Designing a minibinder against the ATP synthase gamma chain

The target is the ATP synthase gamma chain from Mycoplasmoides gallisepticum, or possibly one domain of it.

Target sequence: MASMQDLKRRMESITVTHKITKAMKMLSTVKLNRFKATLGKTKEFYQEFYEVIGAVITNYNKTKPRTTTPTNQSTKRLWIVINTQLGLCGSYNTNVGKLLVSELAKDDEIILVGTKLNSFLRTRNHEDQIIHTYSINDKNIDFESSYMIGKHVLELHEKNQYDSIDCVYTNYINSLNFEAKKIQLIPADPSIFQADTLDRINDKFPKNISFEPGVDVIIPALEKQLLQVILYGCLIESKVCEYASRRNAMDTAAKNADDLYNKYKLLYNQLRQAKITQEINEIVAGAAK

Starting binder sequence: SKEFKEKLKQIKEFLKELLEVEIKQAIDKGFSEEEIKEFLDELLELMFDYLEEMYKEELQNKEDLDAFEEMRMEIFDFSKEKVEEEMKKKRKKQ

The two are predicted to dock like this:
């Protein structure tokens, strides 16, 4: 028969359990909100810069179209693949890996930002295509760190003359929905930009603007700067998705803890009722004597 | 303190029950053994970050800190052993 001391210990467990549950919910929300705020500031800060550079490159590409067959030296691509350092992300890393493999060619090369896709690629015989892996954490996901990654990518491109440089990252739709997405960094993909972006730029700038130095110098420099901006945005957006996935997992764990709390509470009430009933029966039996 | 060590015992029992629920749910969702271990290590790291903040004053005492770290090690070991145990049970039933 359970003692009143056993009932008290179970009530203490209920109290501790409930405190842990509440803390888990709060912690996951705080971390998610921090990175969402950073994403909002990042998008606001770079929005006009990103649109201007994209519109200039798009307009240049429209005025350049000669059907010339270039002297083609390489068809290999460089992939920048943003995954996670730590798990607890649901299908996040698997979705990124599947998208990469569905488009990856035999001669393509891979830079991993995050370490969780190493085993995924090894089991699919793509490990030897990984030429570099960056470790990441909350402290080193900032513009300076992304700039150094972008600089390394551009140096590799200068040496190897890749056909394209592409990024696979995770796009934030809302707190419950993310999707793996590909974005081409070099050459810049005009489909990234809104259809009316060129019209807005033409309205803001005189039609007789010329590039100094010449277009052949300016456009490559703008593409390099655009790569840096887009890469940073991809890194931050992927980080938002990572913490949203963790928040969802923490919410599930907190709900499971609440269910255990309710289970303990029910058990305590049953044991208390049984003890009260036993005490009444003992009093009645003594009185009948 | 004896009061703090009793609190740690209650937390330990709660965490073990929570881990059992999380393991069963992860297995039912079809996660691999490696994925489940990684998931639980991340969950436990976050939970222990909270517990350290919650009890930061008690953890100034060396005996209480040692007891807390012993519980941490025991829970992480339990997590790994329990995942392996439950995965073996699933394989034998199939």

Nothing here has been measured in a laboratory: the structures and the effects of every mutation are computed.

What happens if the binder's second helix takes glutamate in place of Phe39 and aspartate in place of Glu42? The pair is predicted to be deleterious, by a plain margin, so the starting design remains the running best. There, Phe39 lies against the target's Leu88 and Ala249, while Glu42 rests on the target's Leu86. The variant has no reliable modelled pose, so its new contacts can't be read. A likely reason is that Glu39 puts a negative charge where an aromatic ring had nonpolar company; the change at 42 keeps the charge and only shortens the side chain.

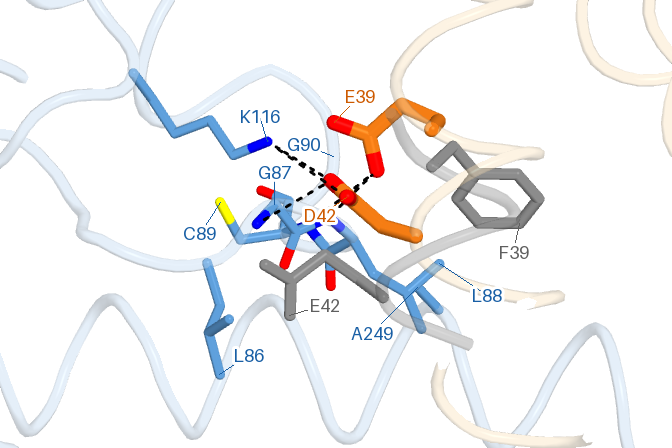
Glutamate in place of Phe39 and aspartate in place of Glu42, near the target's Leu88, Lys116 and Ala249, with the old side chains gray, the new ones orange and the target's residues blue. These views use one predicted model apiece and draw its polar contacts as dashes; the text goes by what most predictions agree on, which may be fewer bonds.

Can the first helix do with less aromatic bulk? Consider isoleucine in place of Phe4, glutamine in place of Phe14 and glutamate in place of Gln25, with leucine in place of Phe48 on the second helix. Together they are expected to reduce affinity greatly, and the starting design stays in front. Phe14 is the binder residue with most to lose: it sits among the target's Thr17, Ile20, Ala257 and Leu260. Gln25 hydrogen-bonds to the target's Asn256, whereas Phe4 and Phe48 have no steady target contact. The model doesn't settle on a pose for the variant. Polar Gln14 probably suits that largely nonpolar pocket poorly, though four mutations at once leave the blame shared.

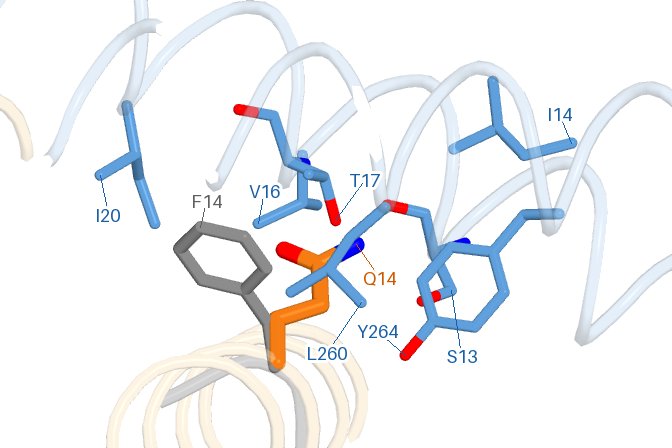
Glutamine in place of Phe14, laid onto the earlier design's pose near the target's Thr17, Ile20 and Leu260.

What if the first helix takes leucine in place of Glu6, glutamine in place of Ile11 and glutamine in place of Glu22, and the loop after it takes glutamate in place of Phe31? The predicted effect is positive and large, and all four mutations carry forward into a new running best. Leu6 now rests on the target's Arg9, which Glu6 only grazed. Ile11 touched the target's Val16; Gln11 instead meets Ser13 and hydrogen-bonds to Thr17. Gln22 keeps what Glu22 had, contact with Ala253 and a hydrogen bond to Asn256. Glu31 makes only a slight contact with Ser91. Elsewhere, the binder's Glu3 gains a salt bridge with Arg9, while Leu46 and Met47 lose contacts with Met250 and Met24. The gain may owe something to polar partners for Ser13 and Thr17, but the trial can't divide the credit.

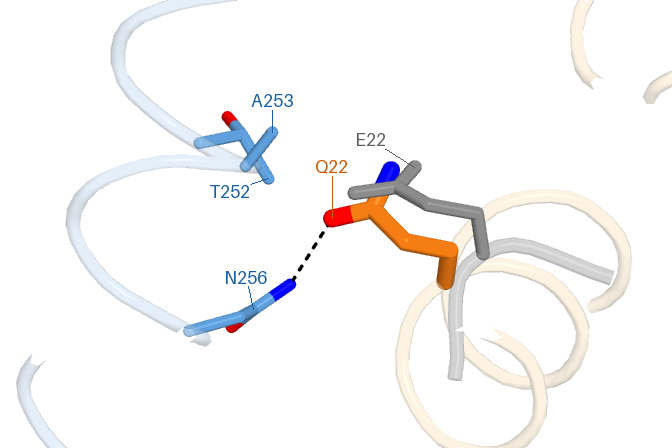
Glutamine in place of Glu22, near the target's Thr252, Ala253 and Asn256.

Would the running best gain from more nonpolar surface? The mutations are leucine in place of Glu17, threonine in place of Leu18, methionine in place of Glu31 and leucine in place of Tyr50. They are expected to hurt badly, and none is kept. In the running best, the binder's Glu17 forms a salt bridge with the target's Lys263 and a hydrogen bond to Tyr264, Leu18 lies on Asn256 and Leu260, and Tyr50 covers Ile20. The variant yields no dependable pose. Leu17 cannot make that salt bridge, which may be part of the cost, but the four changes are not separated.

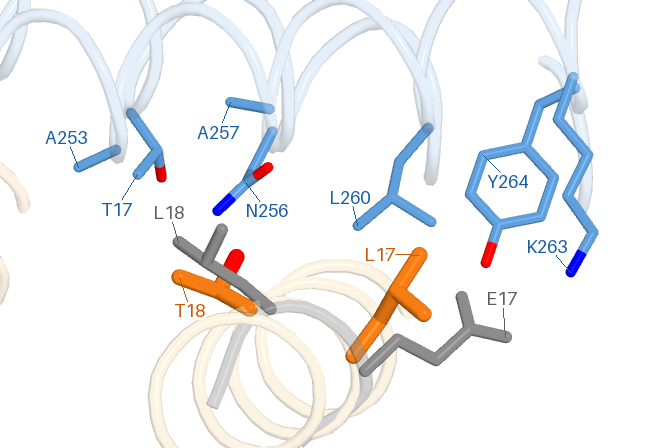
Threonine in place of Leu18 and leucine in place of Glu17, laid onto the earlier design's pose near the target's Asn256, Leu260, Lys263 and Tyr264.

Does the first helix tolerate glutamine in place of Phe14 when the only companion is leucine in place of Gln22? Affinity is predicted to fall steeply, and the running best is unchanged. Phe14 now sits against the target's Ile14, Thr17, Ala257 and Leu260; Gln22 touches Ala253 and hydrogen-bonds to Asn256. No trustworthy contacts replace these in the model. The two mutations appear to swap the chemistry the wrong way round, polar among nonpolar neighbors and nonpolar beside an asparagine, though either could be the main culprit.

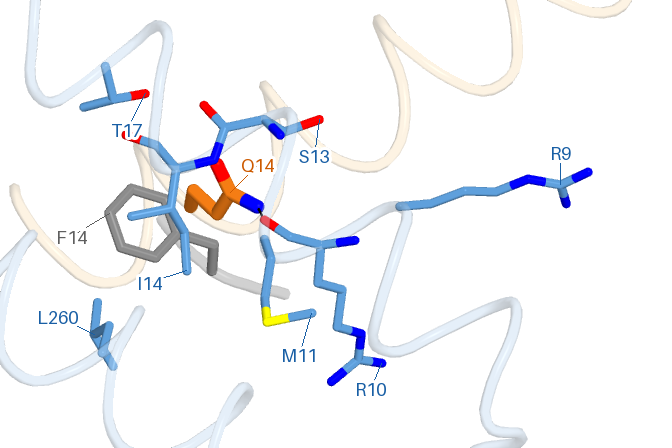
Glutamine in place of Phe14, near the target's Ile14, Thr17 and Leu260.

How much does the second helix care about aspartate in place of Glu42 joined by histidine in place of Leu46? Hardly at all: the predicted effect is neutral, and the running best stays as it is. The binder's Asp42 still lies on the target's Leu88 and keeps the salt bridge with Lys116, but gives up contact with Gly87 and the hydrogen bond to the backbone of Leu88. His46 keeps Met24 and adds Leu88. On the first helix, Gln10 loses its contact with Asp6. Retaining the negative charge opposite Lys116 may be why so little changes.

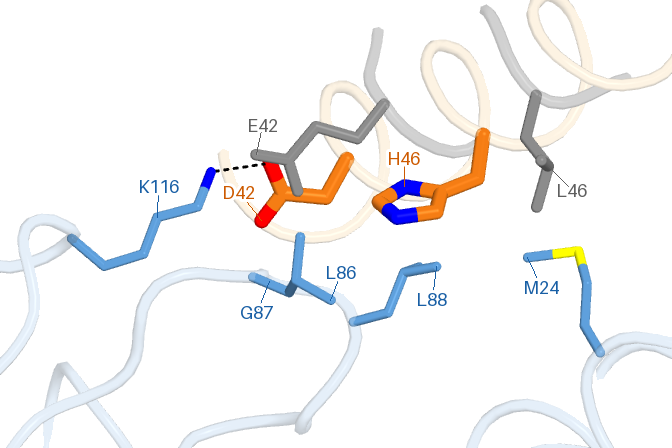
Aspartate in place of Glu42 and histidine in place of Leu46, near the target's Met24, Leu88 and Lys116.

If a polar side chain is doubtful at position 14, is a smaller nonpolar one enough? This trial puts leucine in place of Phe14, with aspartate in place of Lys7, also on the first helix. The pair is predicted to be strongly deleterious and is set aside. Lys7 only skims the target's Arg9 and Ser13, while Phe14 is surrounded by Ile14, Thr17, Ala257 and Leu260. With no firm pose for the variant, the loss can't be traced contact by contact. Leucine is nonpolar but has no aromatic ring, so it may fill the site less well; the charge reversal at 7 may also matter.

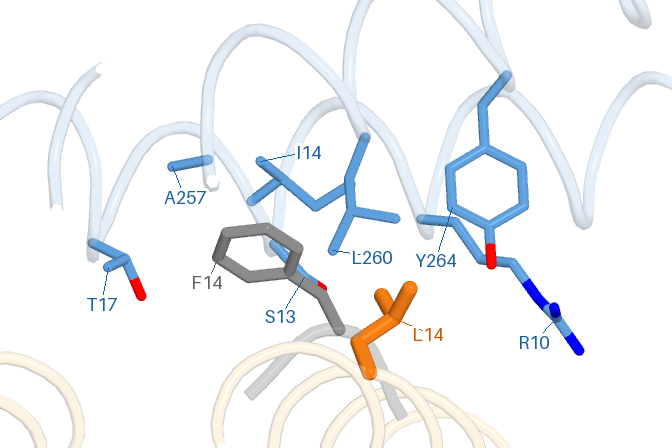
Leucine in place of Phe14, near the target's Ile14, Thr17, Ala257 and Leu260.

Could larger aromatic side chains grip better? Take tyrosine in place of Gln10 and tyrosine in place of Glu17 on the first helix, with glutamine in place of Glu34 and tryptophan in place of Glu38 on the second. The predicted effect is negative, and large; the running best holds. There, the binder's Gln10 touches the target's Asp6, Arg9 and Arg10, with a hydrogen bond to Arg10. Glu17 pairs with Lys263, Glu38 pairs with Lys116, and Glu34 merely grazes Ser119. The model gives the variant no clear pose. Three acidic side chains disappear, two of them from salt bridges with lysines, which plausibly contributes.

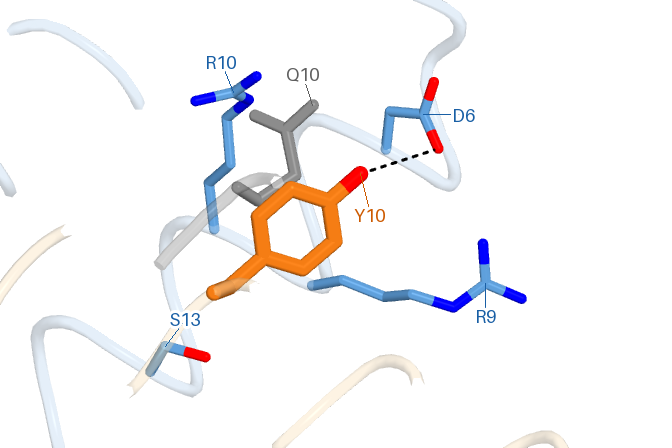
Tyrosine in place of Gln10, near the target's Asp6, Arg9 and Arg10.

What do proline in place of Glu13, arginine in place of Leu15 and methionine in place of Gln22 do to the first helix, with tyrosine in place of Met54 on the second? Together they are expected to reduce affinity sharply, so nothing is adopted. The whole pose shifts. Pro13 loses the target's Arg10, and Tyr54 loses Val16. Arg15 now meets Ser13, and Met22 stays on Ala253 and Asn256 but without the hydrogen bond to Asn256. The salt bridge between the binder's Glu3 and the target's Arg9 also goes. Proline fits poorly in the middle of a helix, which may help explain the shift.

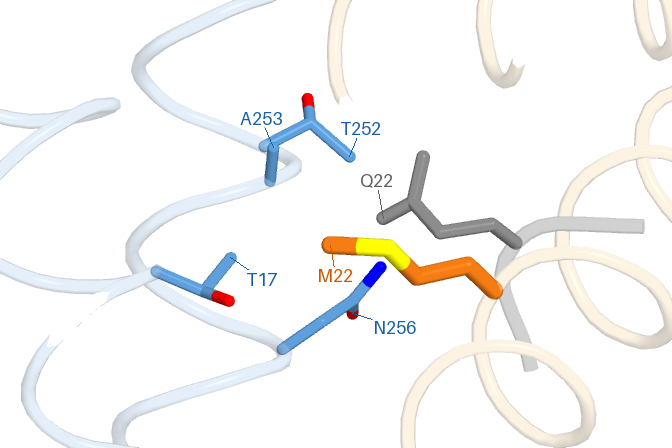
Methionine in place of Gln22, near the target's Ala253 and Asn256.

Is a small polar side chain enough at position 22? Here serine takes the place of Gln22 on the first helix, and another serine the place of Met47 on the second. The two are predicted to be heavily deleterious, and the running best keeps both original residues. Gln22 contacts the target's Ala253 and hydrogen-bonds to Asn256; Met47 rests on Thr17. The variant's pose is too uncertain to show what survives. Serine is polar but much shorter than glutamine, so it may not reach Asn256, while Ser47 offers less nonpolar surface than methionine.

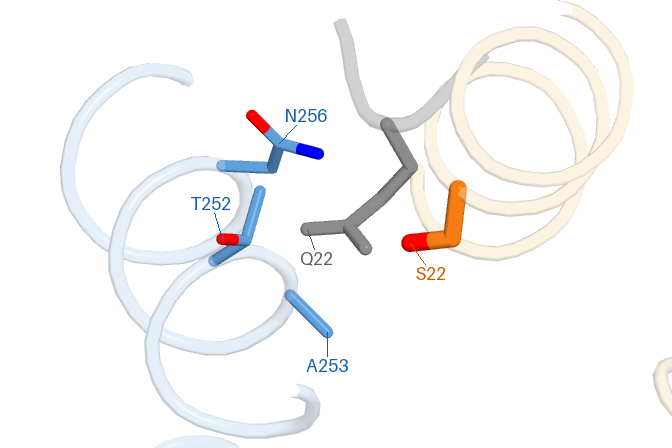
Serine in place of Gln22, near the target's Ala253 and Asn256.

What about methionine in place of Leu18 on the first helix, a modest change, together with arginine in place of Glu31 in the loop? Even this is expected to hurt a great deal, and the running best stands. The binder's Leu18 lies on the target's Asn256 and Leu260, while Glu31 barely reaches Ser91. No convincing pose emerges for the variant. The old contacts don't explain so large a drop: methionine is still nonpolar, and the loop residue has little to lose. The charge reversal at 31 is a possible factor, no more.

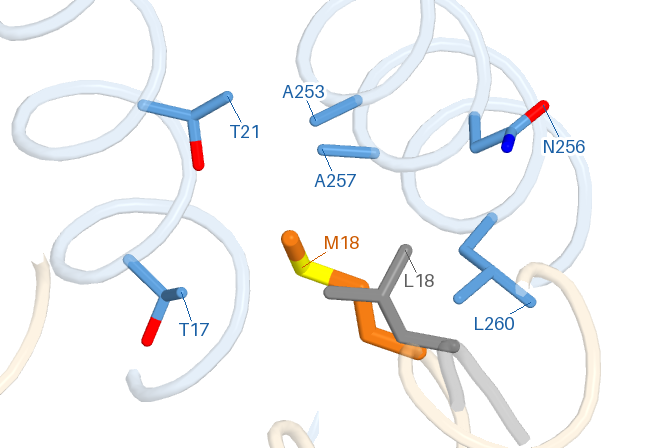
Methionine in place of Leu18, near the target's Asn256, Ala257 and Leu260.

Can the edges of the interface be retuned? The first helix receives valine in place of Gln11 and asparagine in place of Gln25; the second receives arginine in place of Glu38 and phenylalanine in place of Leu51. A large loss of affinity is predicted, and all four are dropped. In the running best, Gln11 touches the target's Ser13 and hydrogen-bonds to Thr17, Gln25 hydrogen-bonds to Asn256, Glu38 forms a salt bridge with Lys116, and Leu51 just brushes Val16. The variant has no pose worth reading. Arg38 would bring a positive charge toward a lysine, a likely though unisolated problem.

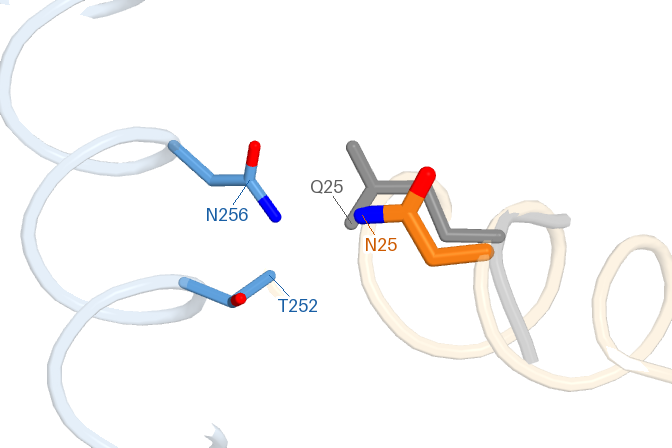
Asparagine in place of Gln25, laid onto the earlier design's pose near the target's Thr252 and Asn256.

Do two aromatic rings improve the first helix if phenylalanine goes in place of Leu18 and tryptophan in place of Gln22? The predicted effect is strongly negative, and the running best is retained, even though the modelled contacts look rich. The binder's Phe18 meets the target's Thr17, Ala253, Ala257 and Leu260. Trp22 lies on Ala249, Thr252 and Ala253, and the binder's Glu34 gains a salt bridge with Arg124. What disappears is Phe14's contact with Ala257 and every listed contact from positions 18 and 22 to Asn256, including Gln22's hydrogen bond. Leaving that polar residue unsatisfied may be costly.

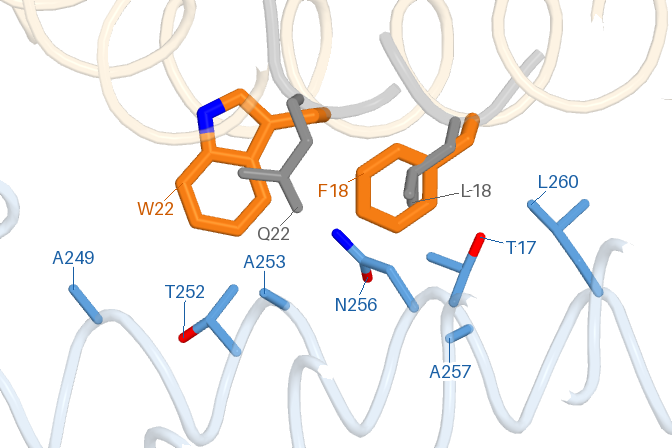
Phenylalanine in place of Leu18 and tryptophan in place of Gln22, near the target's Thr17, Ala253, Asn256 and Leu260.

How does the design respond to tryptophan in place of Glu31 in the loop and leucine in place of Tyr50 on the second helix? Badly, by prediction: a large drop in affinity is expected, and neither mutation is carried on. The binder's Glu31 has only a faint contact with the target's Ser91, and Tyr50 lies on Ile20. The variant's pose is unresolved. Leucine should still suit a nonpolar neighbor such as Ile20, so the contacts leave the size of the loss unexplained.

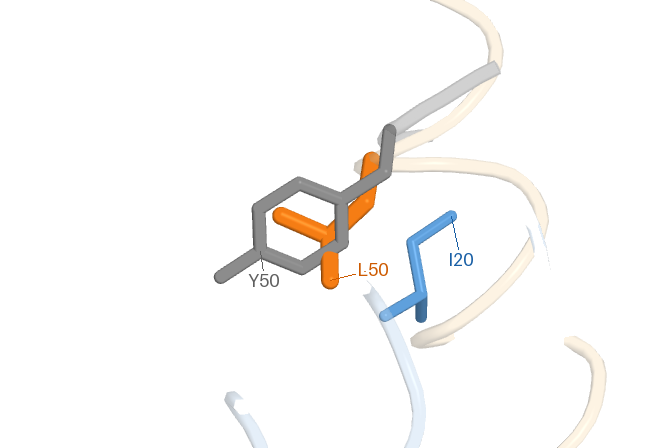
Leucine in place of Tyr50, near the target's Ile20.

What if two side chains simply shrink, with alanine in place of Leu15 on the first helix and aspartate in place of Glu35 on the second? These too are predicted to be highly deleterious, leaving the running best untouched. Ala15 loses a marginal contact with the target's Thr17. Asp35 keeps the hydrogen bond to Thr94 but no longer lies against it. Farther away, the binder's Glu3 and Glu17 lose their salt bridges with Arg9 and Lys263. Those lost charge pairs may account for some of the damage, but why such small changes disturb them is not clear from the contacts.

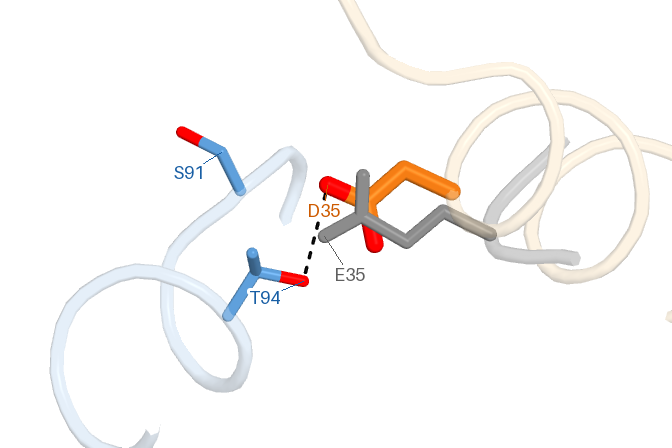
Aspartate in place of Glu35, near the target's Ser91 and Thr94.

Will the interface accept glutamate in place of Leu18 on the first helix, along with proline in place of Glu35, phenylalanine in place of Leu46 and proline in place of Tyr50 on the second? It is expected not to: the predicted harm is large, and the running best remains. Leu18 touches the target's Asn256 and Leu260, Glu35 hydrogen-bonds to Thr94, Leu46 lies on Met24, and Tyr50 on Ile20. No stable picture of the variant's contacts is available. Two prolines within one helix are likely to disturb it, and Glu18 would set a charge beside Leu260; the trial can't weigh these against each other.

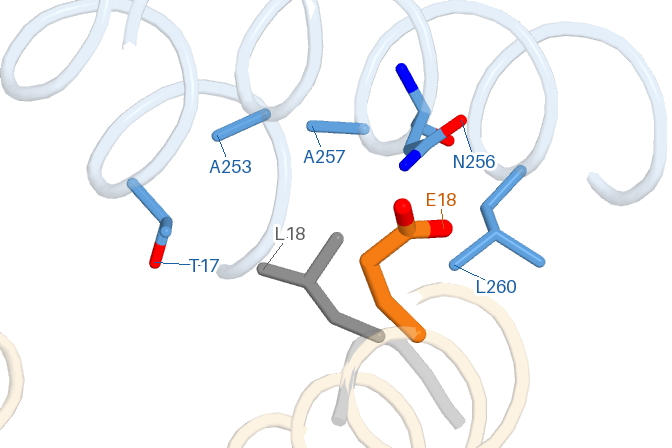
Glutamate in place of Leu18, laid onto the earlier design's pose near the target's Asn256, Ala257 and Leu260.

Can position 18 be both aromatic and polar? This trial places tyrosine in place of Leu18 on the first helix and glutamine in place of Tyr50 on the second. The pair is predicted to be beneficial, by a plain margin, and both mutations enter a new running best. The binder's Tyr18 keeps the target's Asn256 and Leu260, adds Thr17 and Ala257, and hydrogen-bonds to the backbone of Ala253. Gln50 still lies on Ile20. The binder's Glu34 gains a salt bridge with Arg124, and Glu35 a hydrogen bond to Ser91, while Phe14 exchanges Ala257 for Arg10. Tyrosine's mix of ring and hydroxyl seems to suit this mixed surface, although the share due to Gln50 is unknown.

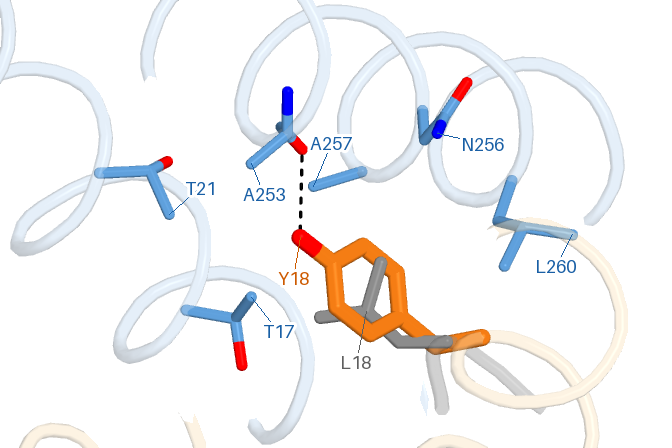
Tyrosine in place of Leu18, near the target's Thr17, Ala253, Asn256, Ala257 and Leu260.

With no more trials to come, this running best is the overall best, and it is predicted to be far better than the starting design. It differs at six positions: Leu6, Gln11, Tyr18, Gln22, Glu31 and Gln50.

Final binder sequence: SKEFKLKLKQQKEFLKEYLEVQIKQAIDKGESEEEIKEFLDELLELMFDQLEEMYKEELQNKEDLDAFEEMRMEIFDFSKEKVEEEMKKKRKKQ

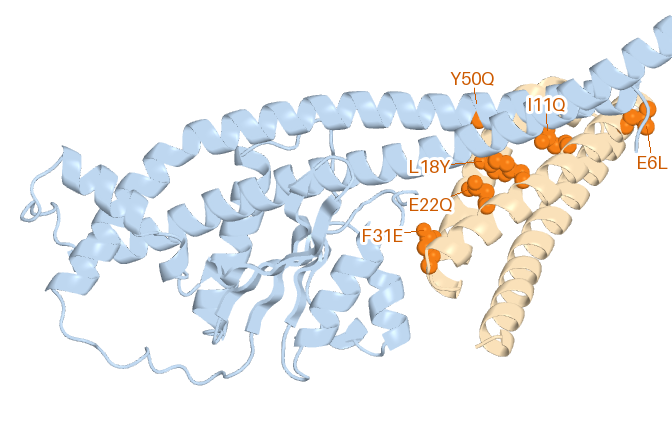
The whole final complex, with the target pale blue, the binder pale orange and the side chains that differ from the start shown as orange spheres.

So what does this target want from a binder? On the first helix, the predictions favor a large aromatic side chain at 14, among the target's Ile14, Thr17 and Leu260; glutamine and leucine there both appear only in losing trials. They favor tyrosine at 18, which combines nonpolar contact with a hydrogen bond, over leucine, threonine, methionine, phenylalanine or glutamate. At 22 they favor glutamine, which can hydrogen-bond to Asn256; leucine, methionine, serine and tryptophan all accompany losses. Because each of these changes came with others, the preferences are strong hints, not isolated effects.

Charge matters around the rim. Acidic side chains suit the target's basic residues: Glu3 near Arg9, Glu17 near Lys263, Glu34 near Arg124 and Glu42 near Lys116. Aspartate at 42 appears tolerable, since it passes without predicted harm beside histidine at 46. On the second helix, Phe39 suits nonpolar Leu88, Ala249 and Met250, while position 50 accepts glutamine against Ile20.

What the predictions advise against is putting charge or unmatched polarity into the nonpolar patches, stripping acidic partners away from lysines and arginines, covering Asn256 without a hydrogen bond, and placing proline within either helix. More contact alone is no guarantee, as the phenylalanine and tryptophan pair shows.